# An antibody Fv against a Clostridiaceae DUF3343 protein

The binder covers a strand and a neighbouring helix of a DUF3343 domain-containing protein from a Clostridiaceae bacterium, a surface with hydrophobic side chains beside basic ones. All structures and binding effects here are computed, and none has been measured.

Target: MKTYLITFSQTSQAIRGEGLLLDRGLSVKVIPLPSQIGAGCGICFRIQASELEEAGHCLREAGIEDIGIYEKTPKGYKEIER

Starting Fv: VH: QVQLQESGPGLVKPSETLSLTCTVSGGSSSISRYEWGWIRQPPGKGLEWIGSILGKTQTDYNPSLKSRVTISVDTSKNQFSLKMNSMTAADTAVYYCARLLRSTPRLIILGEADPFEYWGQGTLVTVSS VL: QSALTQPPSVSGAPGQRVAISCTGSSAYFESSFIVHWYQQLPRTAPKLLIYGNNKRASGVPDRFSGSQSGTSASLVITGLQPEDEADYFCQSYDDDIEYTVFGTGTKVTVL

H: and L: mark heavy- and light-chain residues, numbered sequentially along each chain; unprefixed residues belong to the target. Initially, CDR-H3 lies against I15, V30 and I43, while H:E35, H:D60 and L:E98 pair with K29, R46 and K72, respectively. Each mutant is built on the current lead and compared with it.

## CDR-H3 along the strand and helix

The first mutant is H:S103Y + L:Y93Q. The serine grazes E18 and V30, and the tyrosine brushes R46. Predicted binding is greatly reduced. No reliable pose emerges; crowding near V30 is plausible, but either change could be responsible.

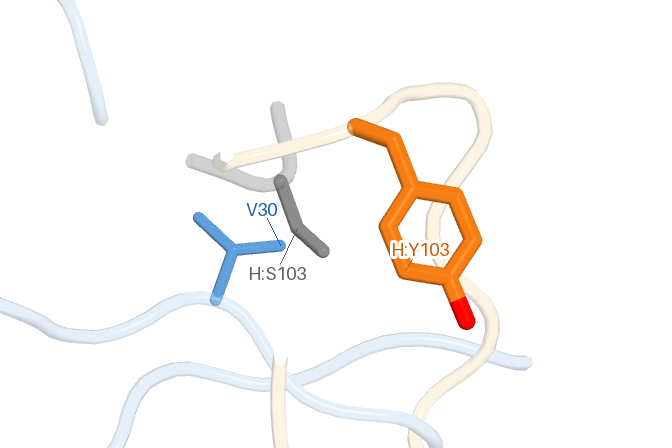
H:S103Y near V30, overlaid on the earlier pose, with the old side chain gray, the new orange and target residues blue. These views use one predicted model apiece and draw its polar contacts as dashes; a bond that most other predictions lack is treated as absent in the text.

H:S103M + H:I109V replaces the same serine and an isoleucine without a stable contact. This pair is expected to reduce affinity sharply. The pose is again uncertain, and the enlarged position 103 is a shared suspect.

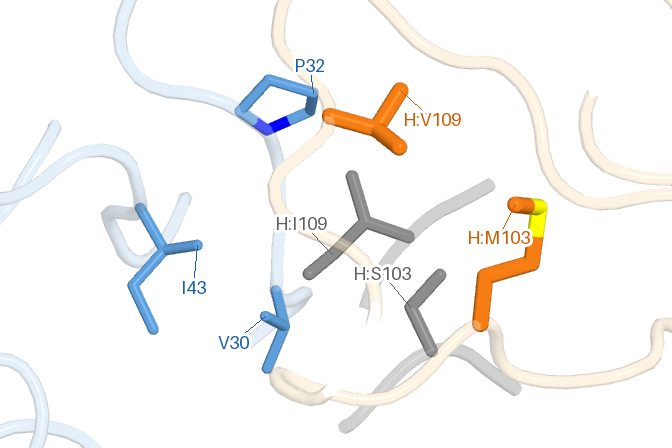
H:S103M + H:I109V overlaid on the earlier pose, with V30, P32 and I43.

In H:T57H + H:R106P, the threonine skims Q48 and E51, and the arginine rests on I15. Predicted binding is essentially unchanged, so the lead stays. The histidine finds no lasting partner, while proline still meets I15 in a shifted pose, suggesting that this contact needs no positive charge.

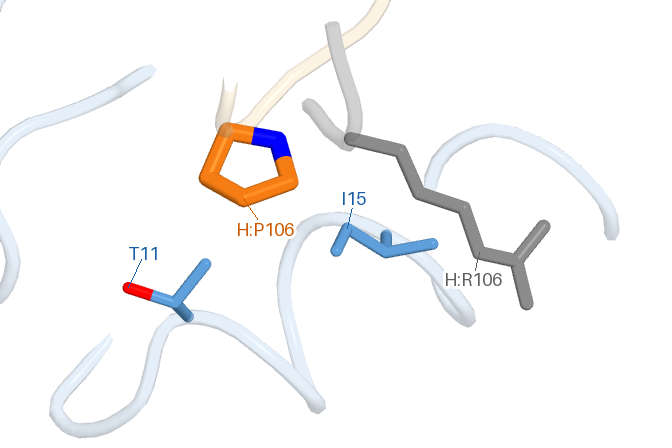
H:R106P with T11 and I15.

H:G111F replaces a glycine lightly touching V30 and P32. A large reduction in affinity is expected. The complex cannot be placed reliably; the ring probably lacks room, or the loop needs glycine's flexibility.

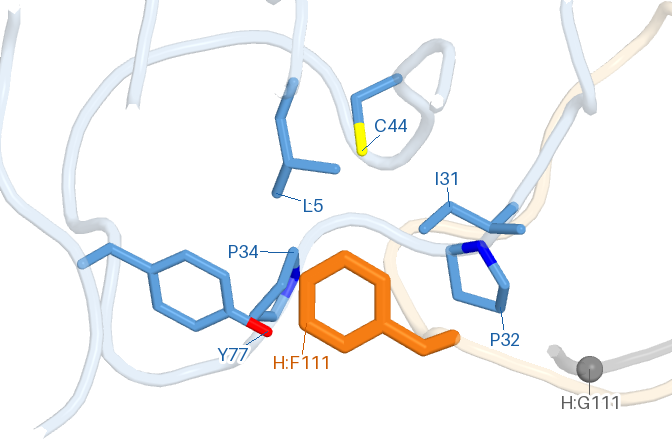
H:G111F overlaid on the earlier pose, near I31, P32, P34 and C44.

H:R102K + H:I108R alters an arginine hydrogen-bonded to the V28 backbone and an isoleucine lying against I43. Predicted binding is reduced, with no trustworthy pose. Lysine may miss the bond, or the new arginine may bring charge onto a hydrophobic patch.

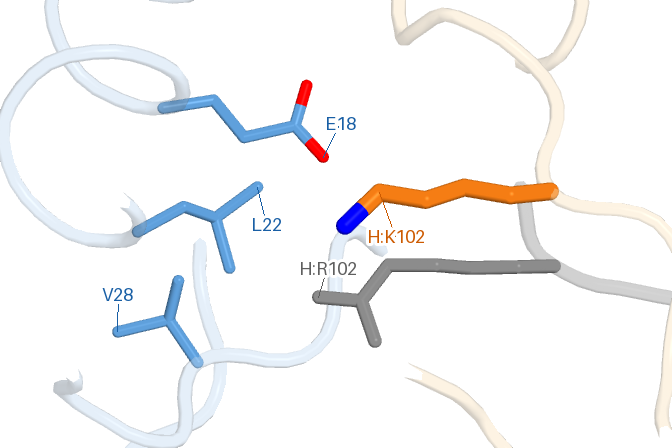
H:R102K with E18, L22 and V28.

## CDR-H2 beside K29 and R46

H:Q58F replaces a glutamine that touches S27 and Q48 and hydrogen-bonds to the S27 backbone. It is expected to enhance affinity and becomes the current lead. The ring spans T3, S27, K29, R46, I47 and Q48, while H:T57 gains a hydrogen bond to Q48 and H:D60 a salt bridge to K29. Broad packing against the aliphatic parts of these residues apparently outweighs the lost bond.

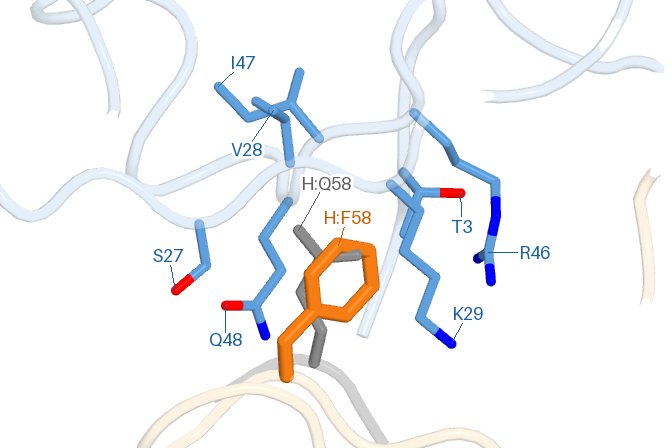
H:Q58F among T3, S27, V28, K29, R46, I47 and Q48.

Next comes H:R33I + H:L54Y. The arginine just reaches L22, and the leucine covers S27, V28 and K29. Predicted binding is much reduced, and the pose is unresolved. Tyrosine may be too large here, though its effect is not isolated.

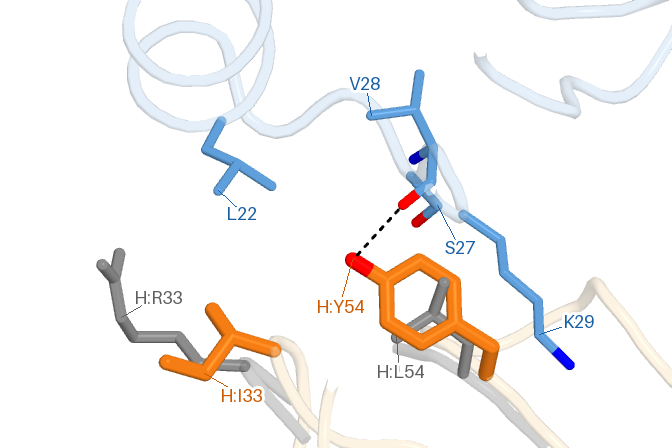
H:R33I + H:L54Y with L22, S27, V28 and K29.

H:F58R exchanges the ring lying between T3, K29 and R46 for a charged chain. This is expected to reduce affinity severely. Arginine bonds to the R46 backbone but covers less surface and sits near R46's positive charge. Salt bridges form elsewhere, yet H:D60 loses K29. Repulsion and poorer packing probably both contribute.

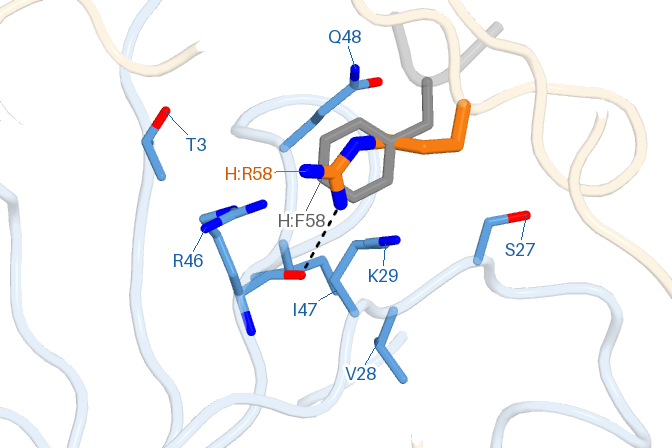
H:F58R with T3, K29, R46 and Q48.

## The hydrophobic patch and its surroundings

In H:P105V + L:D96N, the proline contacts A14, I15, E18, V30 and I43; the aspartate has no consistent partner. Predicted binding is improved, and both changes are carried forward. Valine keeps those contacts, adds F45 and makes a backbone hydrogen bond to E18, plausibly through the amide hydrogen that proline lacks. The asparagine stays unengaged, making valine the likelier, though unproven, cause.

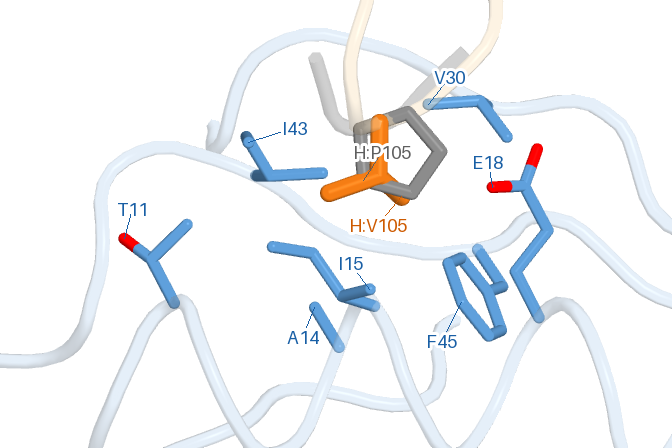
H:P105V among A14, I15, E18, V30, I43 and F45.

H:F58Y + H:I109A changes the ring beside R46 and an isoleucine that now leans on P32 and I43. Affinity is expected to be reduced. Tyrosine keeps the ring's contacts, but alanine loses the isoleucine's, and the H:D60 salt bridge to R46 disappears. Lost hydrophobic packing is a reasonable explanation, although the added hydroxyl may matter too.

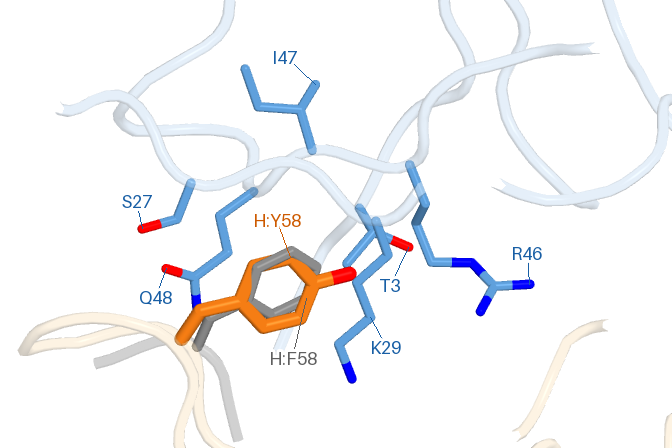
H:F58Y with T3, S27, K29, R46, I47 and Q48.

H:I109L + L:S31A revisits that isoleucine on P32 and I43, along with a serine at the fringe of S35. The pair is expected to enhance affinity and takes over as the current lead. Leucine reaches T11 and I43, and alanine grazes P32 and L33. H:S103 now bonds to the V30 backbone and L:E30 to S35, although L:E98 loses its K72 salt bridge. The loops seem to settle better, but neither change can take sole credit.

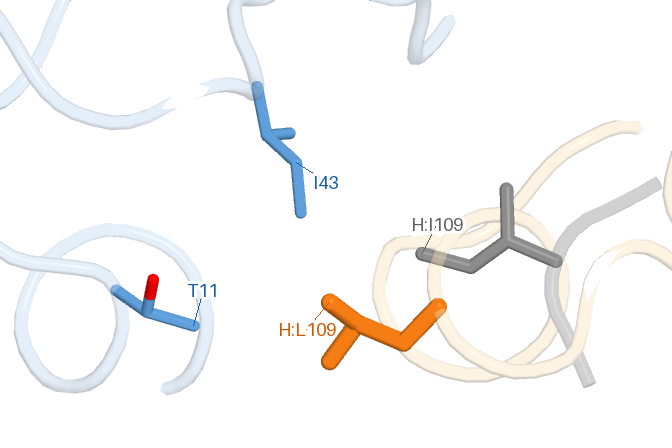
H:I109L with T11 and I43, the old binder overlaid on the new pose.

H:S103I replaces the serine that now touches V30 and bonds to its backbone. Predicted binding is reduced. Isoleucine loses the bond and only skims E18 and V30, while L:E98 parts from R46. Together with the tyrosine and methionine mutants, this suggests a site suited to a small polar residue.

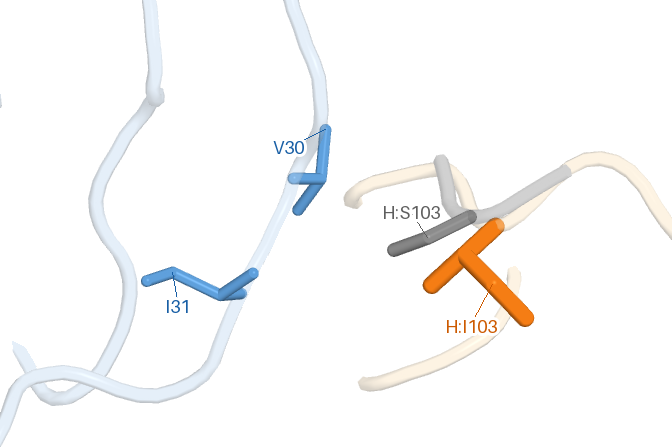
H:S103I beside V30 and I31.

## CDR-H2 and the rim of the interface

H:T57S + L:E30G alters residues hydrogen-bonded to Q48 and S35, respectively. A reduction in affinity is expected. Serine preserves the Q48 bonds, but glycine loses S35, H:L109 leaves T11, and L:Y93 leaves I31 and P32. The glutamate may help anchor the light chain, though it is not tested alone.

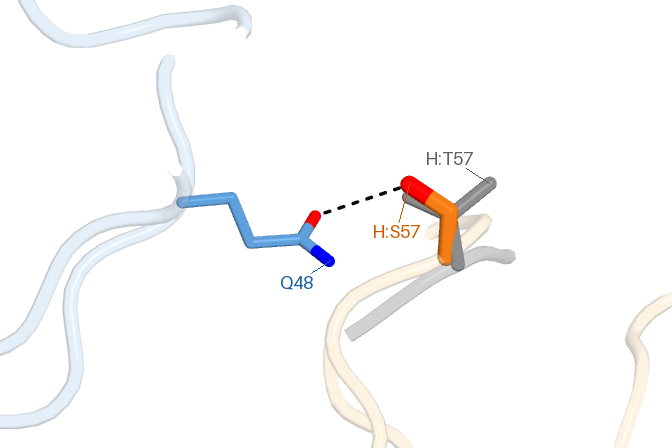
H:T57S beside Q48.

H:S52Y enlarges a serine with no persistent target contact. Predicted binding is strongly reduced. Tyrosine reaches K29, but the pose shifts: despite new salt bridges, H:F58 loses T3 and V28, and H:T57 loses a bond to Q48. The ring probably wedges CDR-H2 out of position.

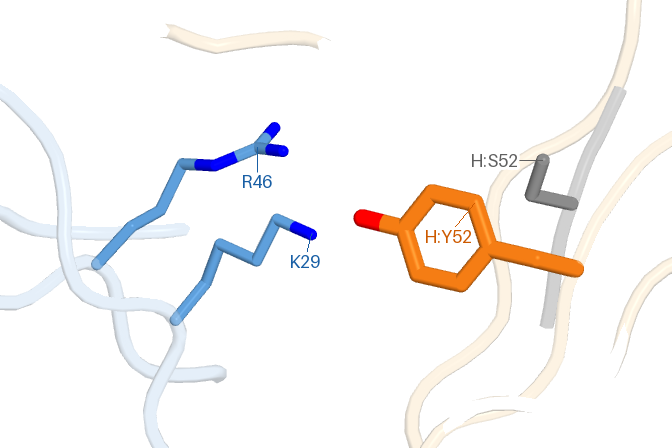
H:S52Y with K29 and R46.

L:Y28N + L:Y99L replaces two tyrosines, the first without a regular contact and the second just touching K29. The mutant is expected to reduce affinity. Neither replacement engages the target, and H:L109 loses T11 while L:Y93 loses P32. The tyrosines may support nearby loops; their direct contacts explain little.

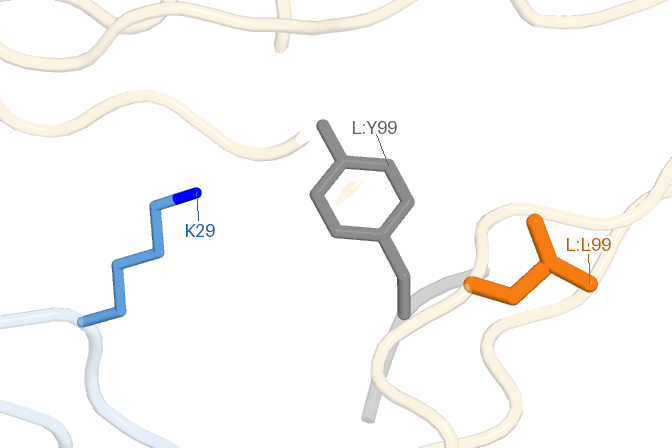
L:Y99L near K29.

H:S32G + H:T57S changes a serine that makes no stable contact and the threonine bonded to Q48. Predicted binding is reduced. The Q48 bonds survive, but contacts with T11, I31 and S35 fade elsewhere. Both mutants containing H:T57S fare worse, so the threonine methyl may matter, but local contacts do not settle this.

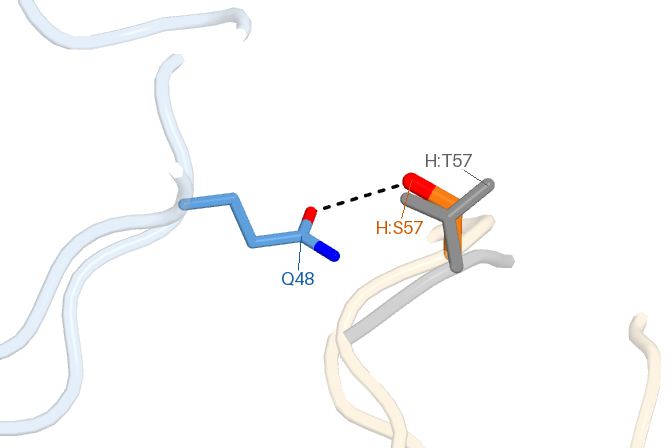
H:T57S with Q48.

## What the target wants

The best design carries H:Q58F + H:P105V + H:I109L + L:S31A + L:D96N. Its predicted binding is greatly improved over the start, and its interface is modelled with confidence.

Final Fv: VH: QVQLQESGPGLVKPSETLSLTCTVSGGSSSISRYEWGWIRQPPGKGLEWIGSILGKTFTDYNPSLKSRVTISVDTSKNQFSLKMNSMTAADTAVYYCARLLRSTVRLILLGEADPFEYWGQGTLVTVSS VL: QSALTQPPSVSGAPGQRVAISCTGSSAYFEASFIVHWYQQLPRTAPKLLIYGNNKRASGVPDRFSGSQSGTSASLVITGLQPEDEADYFCQSYDDNIEYTVFGTGTKVTVL

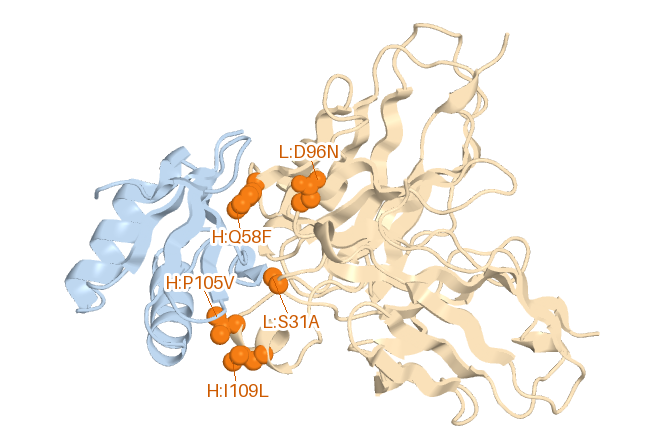
The final complex, with the target pale blue, the binder pale orange and changed side chains as orange spheres.

The predictions favor an uncharged aromatic ring, phenylalanine, at H:58 and aliphatic side chains at H:105, H:108 and H:109 over the patch around I43. Around this packing, the preferred design keeps hydrogen bonds from H:R102 and H:S103 to the target's strand backbone, from H:T57 to Q48 and from L:E30 to S35. Acidic H:E35, H:D60 and L:E98 complement K29 and R46.

The predictions disfavor positive charge at H:58 and bulky residues at H:52, H:103 and H:111. Less certainly, they argue against shortening H:109, charging H:108 or removing the light-chain tyrosines. Here, a new contact or salt bridge is no guarantee of better predicted affinity when it displaces the packing already in place.